Substitutions in a nanobody against a Sphingomonas I78 family peptidase inhibitor

Target, possibly a single domain of the inhibitor: MKAGSIAVTLAAMALAGCATMTEAPPTGPCRVTQAMHQRYAGATFRERLRRTIQRDANAPVARILRDGVPATMDFRPERIDIHLDDGGRIDGLRCG

Starting nanobody: QVQLVESGGGLVQAGDSLRLSCAASGLTISTYTLGWFRQAPGREREFVASIYVSGNTRYGTDSVKGRFAISRDNAKNTMYLQMNSLKPEDTAVYYCAAKGFGNFGGQYDYWGQGTQVTVSS

Predicted complex (target, then binder):
Amino acid sequence: MKAGSIAVTLAAMALAGCATMTEAPPTGPCRVTQAMHQRYAGATFRERLRRTIQRDANAPVARILRDGVPATMDFRPERIDIHLDDGGRIDGLRCG
Amino acid sequence: QVQLVESGGGLVQAGDSLRLSCAASGLTISTYTLGWFRQAPGREREFVASIYVSGNTRYGTDSVKGRFAISRDNAKNTMYLQMNSLKPEDTAVYYCAAKGFGNFGGQYDYWGQGTQVTVSS
């Protein structure tokens, strides 16, 4: 009586493969690593990149900042601040 | 240990050109926003120019923008300020500065010691 065990194992592996294609949304708190600084410095900002940055930072909320544009001085541990230069390229990432 | 060292200052006459250099060690300038500031005696330090990581530039006033040009050479780890059509009001100590990727305030993280520029009429 050996035939039933192998078939069950293969079915479980197929279901696990499907589950691994879905990633959970970020929940916070925000974290920024040195690897992120190197990856994103000078990159052209676009909406797809916002979501990638938020996932990398585990940040459910994002804020875009620019020189000369007022922004609140509050600190939010779940928010990633994405600073853009005058040409729309990323030149800073920070939680807050 | 981070160091920024300015050079190229001196005494020149109005209308002359001068190029300042800022040699960096202990950091790789290509990942920093870099800036030039100046301070005349009895006055507050003022922003002159910056160059972003992307290479985009920003200038403090229209007078500076038409006469000064900021640039960098990543291979030499050095930033420059080309100053043309110098005027007596450009007389100041000039500082280079660098700010890290995570610092977007008006504060720069690293500063040079300054180099004197004196423009006689």

The site covered a helix bearing the target's His37 and Gln38, the loop at Ala41, and strands carrying Leu65, Asp81, His83 and Arg89 through Arg94. Asp67, Asp85, Asp86 and Asp91 made it rich in acidic groups. Nanobody numbering is sequential rather than by an antibody scheme.

All structures and binding outcomes here were computational estimates, and none was measured. Each step was compared with the parent, meaning the best design up to that point.

Step 1 combined R58E in CDR2 with G102R in CDR3. Arg58 had formed a salt bridge with the target's Asp86, while Gly102 only grazed the target's His37, Leu93 and Arg94. The pair came out behind in the prediction, with no reliable binding pose. Either substitution could have brought like charges together, glutamate near Asp86 or arginine near Arg94.

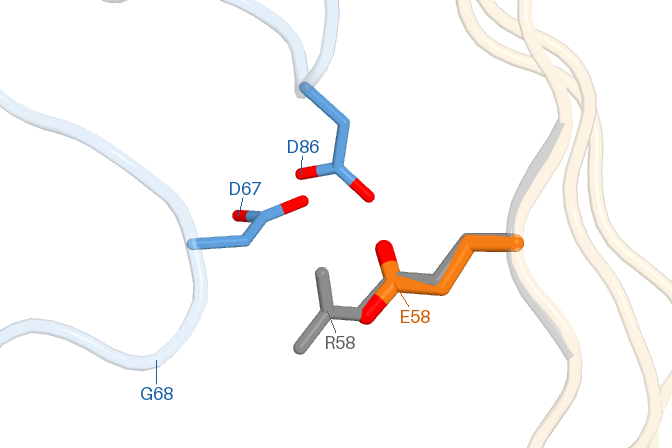
R58E on the parent's pose near target Asp67 and Asp86, with the old side chain gray, the new one orange and target residues blue. Here and below, any dashes link polar atoms that lie close in one sampled model; a bond that most other predictions lack is treated as absent in the text.

Step 2 paired Y52N with F104D. In CDR2, Tyr52 had hydrogen-bonded to the target's Asp67 and rested on Asp85 and Asp91. In CDR3, Phe104 had covered a target patch made of Leu65, Asp81, His83, Gly92, Leu93 and Arg94. This was computed to be unfavorable, and the docking became uncertain. Losing two aromatic rings probably removed too much packing surface.

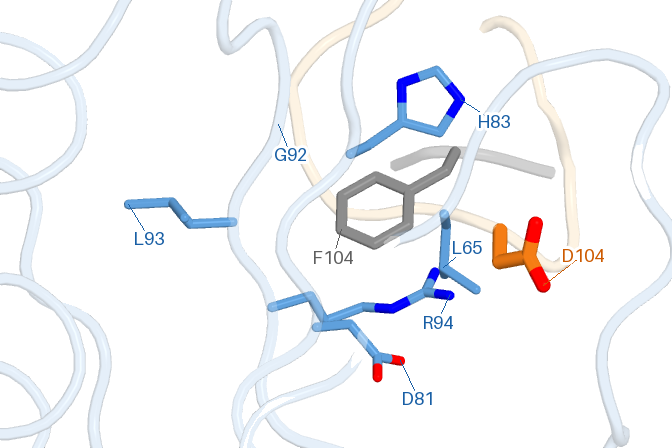
F104D on the parent's pose, near target Leu65, Asp81 and Arg94.

Step 3 tried F104I alone, replacing the ring on that same patch. It came out ahead in the prediction and became the parent. Isoleucine touched the same six target residues, and the nanobody's Arg58 gained contact with the target's Asp67. The patch apparently did not need an aromatic ring, though the contacts did not show why isoleucine suited it better.

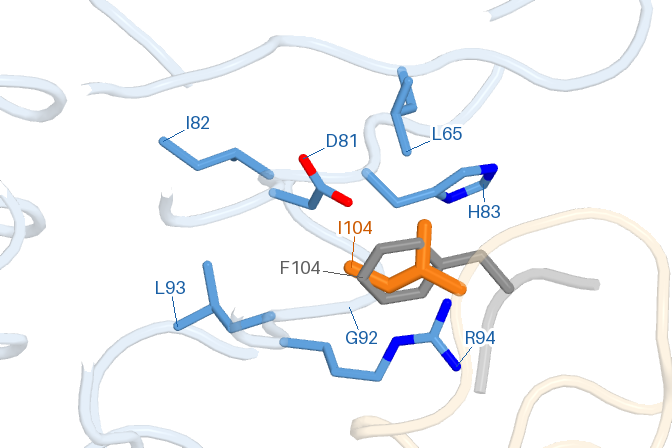
F104I with target Leu65, His83 and Leu93.

Step 4 was V53L in CDR2, where the parent's valine made a backbone hydrogen bond to the target's Asp91. The substitution was computed to be strongly favorable and was carried forward. The pose shifted, and Leu53 lay against the target's His37, Gln38 and Ala41. The nanobody's Tyr52 left Asp67 to pack on Ala41 and Gly42 and hydrogen-bond to Asp85, while its Thr33 lost a bond to Asp91. Leucine's extra reach toward the helix probably supported the new arrangement.

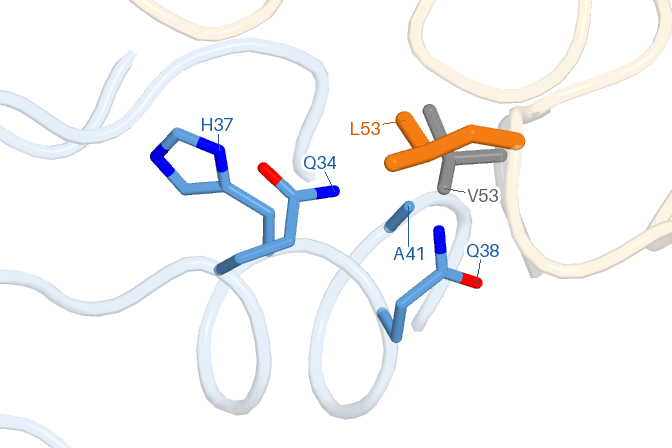
V53L near target His37, Gln38 and Ala41, with the old nanobody laid onto the new pose.

Step 5 made L53R and F101L together. Leu53 had sat against the helix, and CDR3's Phe101 had contacted the target's His37, Ala41 and Ile90 through Leu93, with a backbone hydrogen bond to Leu93. The prediction put this variant far behind. Arg53 formed a salt bridge with the target's Asp91, Leu101 merely brushed His37, and the pose moved, returning the nanobody's Thr33 and Tyr52 to their earlier partners. The new ion pair apparently could not make up for the lost packing.

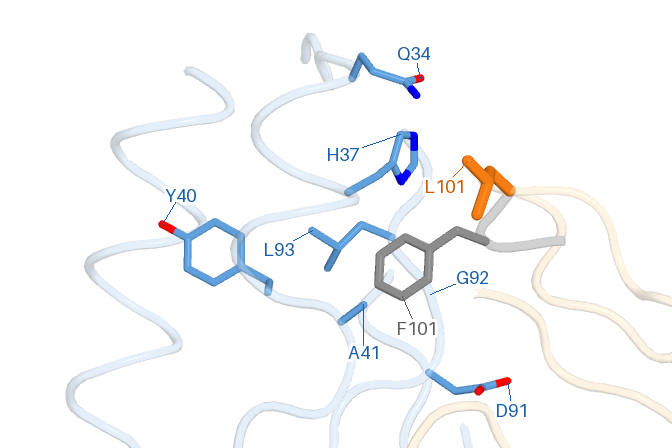
F101L with target His37, Ala41 and Leu93.

Step 6, I29V, shortened a CDR1 residue that had no consistent contact with the target. It came out about level in the prediction, so the parent was retained. Valine made no lasting contact either, which probably explains the indifference.

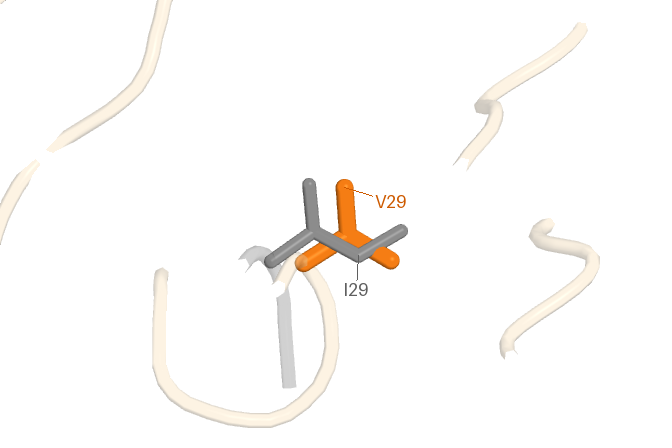
I29V, with no target residue close enough to draw.

Step 7 joined Y52W to F101N. Tyr52 had packed on the target's Ala41, Gly42 and Arg89 and hydrogen-bonded to Asp85, and Phe101 had spanned His37 and the strand around Leu93. The combination was computed to be very unfavorable, and no trustworthy complex emerged. Tryptophan lacks tyrosine's hydroxyl and asparagine offers little nonpolar surface, so either may have contributed.

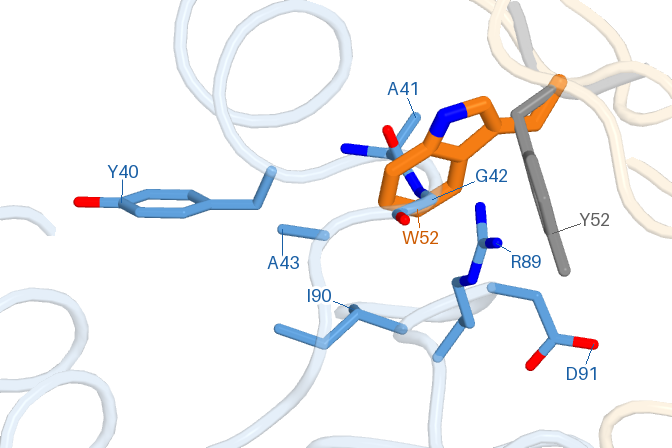
Y52W on the parent's pose, near target Ala41, Gly42 and Arg89.

In step 8, I104G removed a side chain that had touched the target's Leu65, Asp81, Leu93 and Arg94. It fell behind in the prediction. Glycine barely reached the surface, and the nanobody's Lys99, Gly102 and Gly105 lost hydrogen bonds to the target's Asp91, Arg94 and His83, respectively. That suggested Ile104 also steadied the surrounding loop.

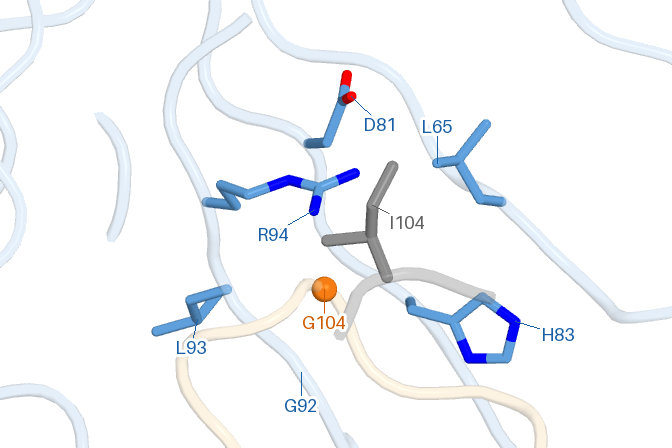
I104G with target Leu65, His83 and Arg94.

Step 9 introduced F101P and G102T. Phe101 had made its broad contact from the target's His37 to Leu93, and Gly102 had a backbone hydrogen bond to the target's Arg94. The pair was computed to be favorable and became the new parent. Pro101 kept only the His37 contact and the backbone bond to Leu93. Thr102 kept the Arg94 bond and added packing there, while the nanobody's Ile104 picked up the target's His83 and Gly92. A stiffer loop may have helped, but neither substitution could be credited alone.

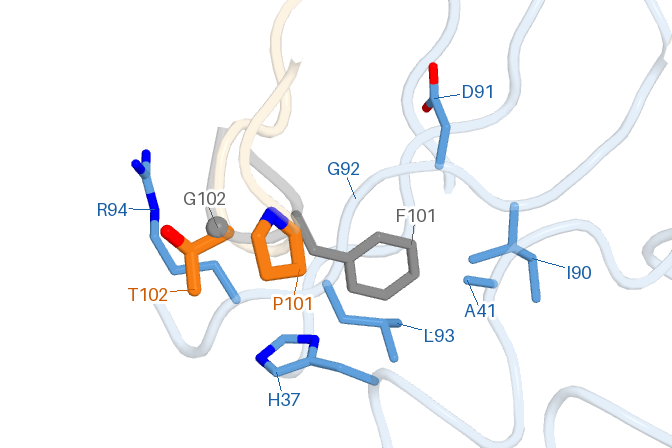
F101P and G102T with target His37, Leu93 and Arg94.

Step 10 was G105M, at a CDR3 glycine whose backbone hydrogen-bonded to the target's His83. It came out far behind in the prediction. Methionine kept that bond and added packing on Leu65 and His83, but the pose shifted, and the nanobody's Tyr52 traded the target's Ala41 and Gly42 for Asp67. Making room for the side chain seemed to cost CDR2 its preferred position.

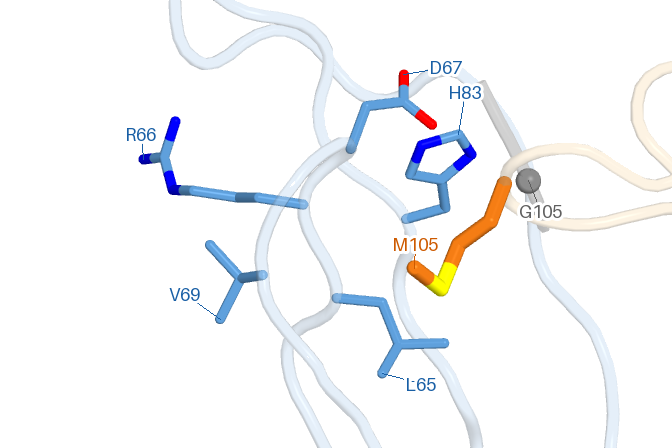
G105M with target Leu65, Asp67 and His83.

Step 11, G106S, altered the next glycine, which had a backbone hydrogen bond to the target's Asp67. The computed effect was strongly unfavorable. Serine held no steady contact, and the nanobody's Tyr52 again swung toward Asp67 as the pose changed. The loop may have needed a backbone shape that glycine adopts most easily.

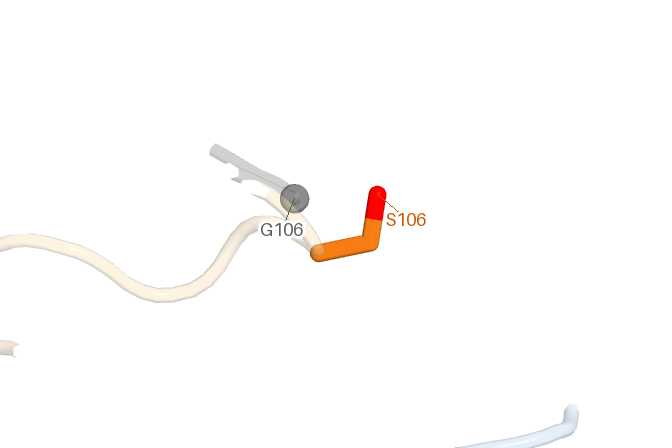
G106S, with the old nanobody laid onto the new pose and no target residue near enough to draw.

Step 12 combined T102V and I104L. Thr102 had packed on and backbone-bonded to the target's Arg94, and Ile104 had covered its six-residue patch. Despite the similar sizes, the variant landed far behind in the prediction. Val102 kept only the backbone bond, Leu104 touched only Leu65 and Asp81, and several CDR2 contacts disappeared. Threonine's hydroxyl, isoleucine's branching or both may have mattered.

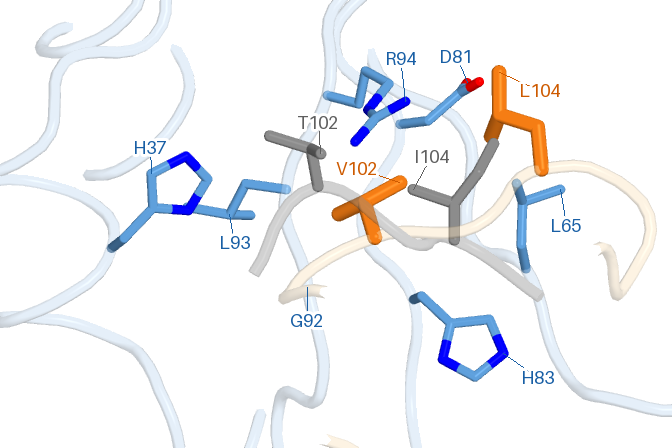
I104L and T102V with target Leu65, Asp81 and Arg94.

Step 13 changed only the threonine lying against the target's Arg94, with T102I. This was computed to be highly unfavorable, and the nanobody had no dependable placement. Isoleucine is branched like threonine but larger and wholly nonpolar, so the position probably preferred something small and polar.

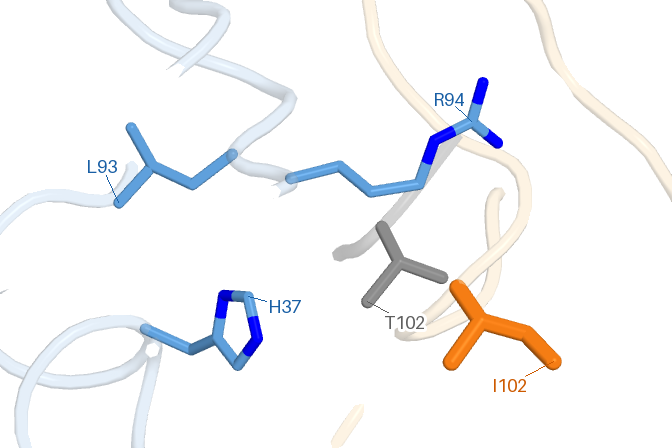
T102I on the parent's pose, near target His37, Leu93 and Arg94.

Step 14 tried Y52K with G106R. Tyr52 had touched the target's Ala41, Gly42, Arg89 and Asp91 and bonded to Asp85, while Gly106 had bonded to Asp67. The prediction placed the pair well behind, without a credible pose. Positive charges might suit the nearby aspartates, but they apparently could not replace the ring and the flexible glycine together.

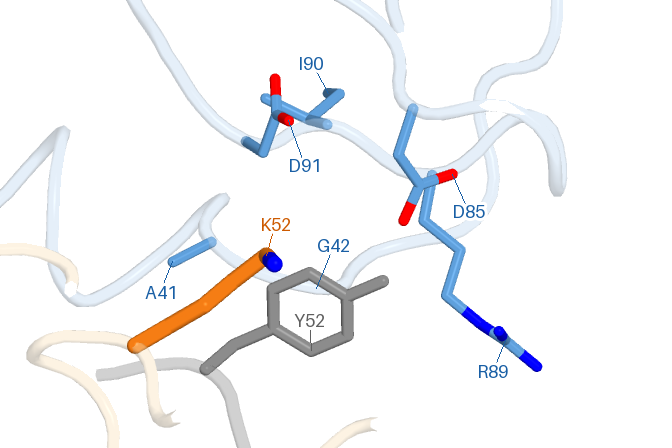
Y52K with target Asp85, Arg89 and Asp91.

Step 15 made L53A and P101L. Leu53 had packed on the target's His37, Gln38 and Ala41, with a backbone bond to Gln38, and Pro101 had touched His37 and bonded to Leu93. This was computed to be very unfavorable, and the binding mode was unresolved. Alanine probably could not reach the helix as leucine had, and losing proline may have loosened CDR3.

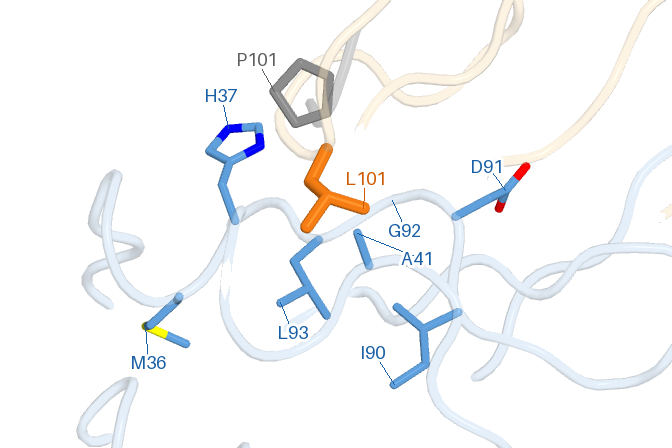
P101L with target His37, Ala41 and Leu93.

Step 16 tested Y52W by itself, at the tyrosine that lay on the target's Ala41 and Gly42 and bonded to Asp85. It came out far behind in the prediction, with no convincing pose. An aromatic ring was evidently not sufficient, perhaps because the indole was too wide or could not reproduce the Asp85 bond.

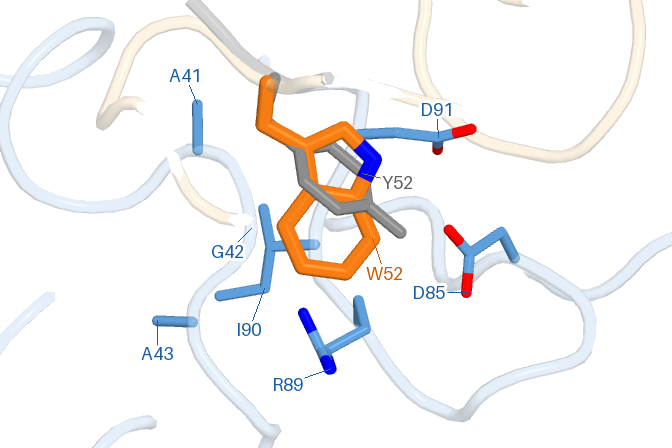
Y52W on the parent's pose, near target Ala41, Asp85 and Arg89.

Step 17 replaced the same tyrosine with a smaller side chain through Y52L. It was computed to be strongly unfavorable and gave no settled complex. Leucine offered nonpolar surface, but neither a flat ring nor a hydrogen-bonding group for the target's Asp85.

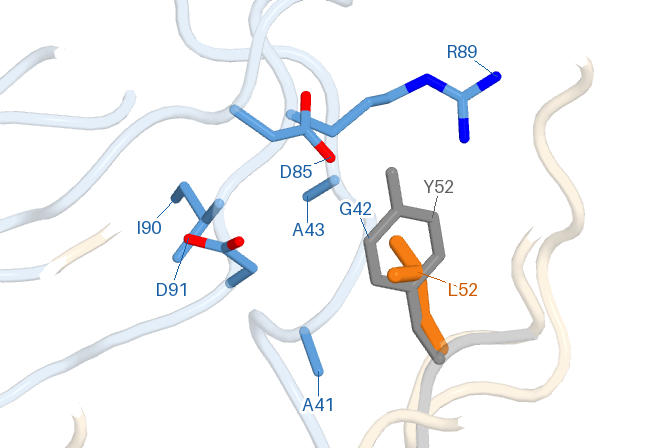
Y52L on the parent's pose, near target Gly42, Asp85 and Arg89.

Step 18 paired Y52M with P101L, changing the residues that bonded to the target's Asp85 and Leu93, respectively. The variant trailed far behind in the prediction, and its placement was uncertain. Methionine lacks the phenol group, like every replacement tried at 52, although the proline substitution could have shared the blame.

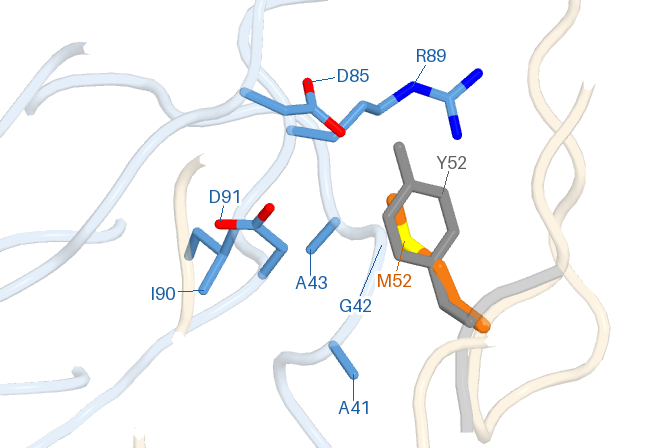
Y52M on the parent's pose, near target Ala41, Asp85 and Asp91.

Step 19 was I104D, at the isoleucine covering the target's Leu65, Leu93 and their neighbors. It was computed to be very unfavorable, leaving no well-defined pose. A carboxylate there would probably be partly buried beside two leucines and repelled by the target's Asp81.

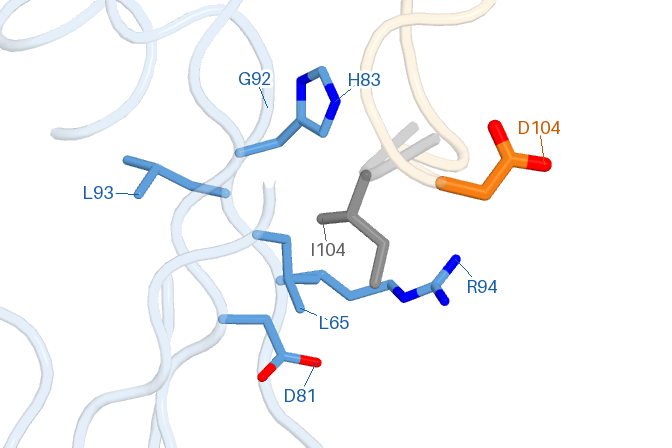
I104D on the parent's pose, near target Leu65, Asp81 and Leu93.

The best design was the one from step 9, carrying V53L, F101P, G102T and F104I. It came out far ahead of the starting nanobody in the prediction, with a confidently modelled interface.

Final nanobody: QVQLVESGGGLVQAGDSLRLSCAASGLTISTYTLGWFRQAPGREREFVASIYLSGNTRYGTDSVKGRFAISRDNAKNTMYLQMNSLKPEDTAVYYCAAKGPTNIGGQYDYWGQGTQVTVSS

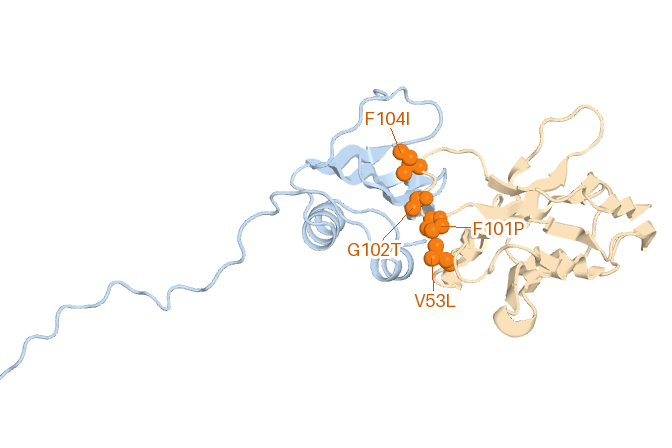
The final complex, with the target pale blue, the nanobody pale orange and side chains that differ from the start as orange spheres.

For this target, the predictions favored two well-fitted loops. In CDR2, they favored tyrosine at 52, packed on the target's Ala41 and Gly42 and bonded to Asp85, and leucine at 53 against the helix. The nanobody's Arg58 and Lys99 made modelled salt bridges to the target's Asp85 and Asp91, though neither was tested alone. In CDR3, the preference was for proline at 101 together with threonine at 102, their backbones bonded to the target's Leu93 and Arg94. Position 104 did best with isoleucine on the patch around the target's Leu65, followed by glycines at 105 and 106 bonded to His83 and Asp67.

The predictions argued against replacing Tyr52, putting a larger nonpolar residue at 102, leaving 104 bare or acidic, and adding side chains at 105 or 106. Every variant that introduced a charged residue also fell behind, though most carried a second substitution. Extra local contacts did not pay when they came with a shift that pulled Tyr52 away from the target's Ala41 loop.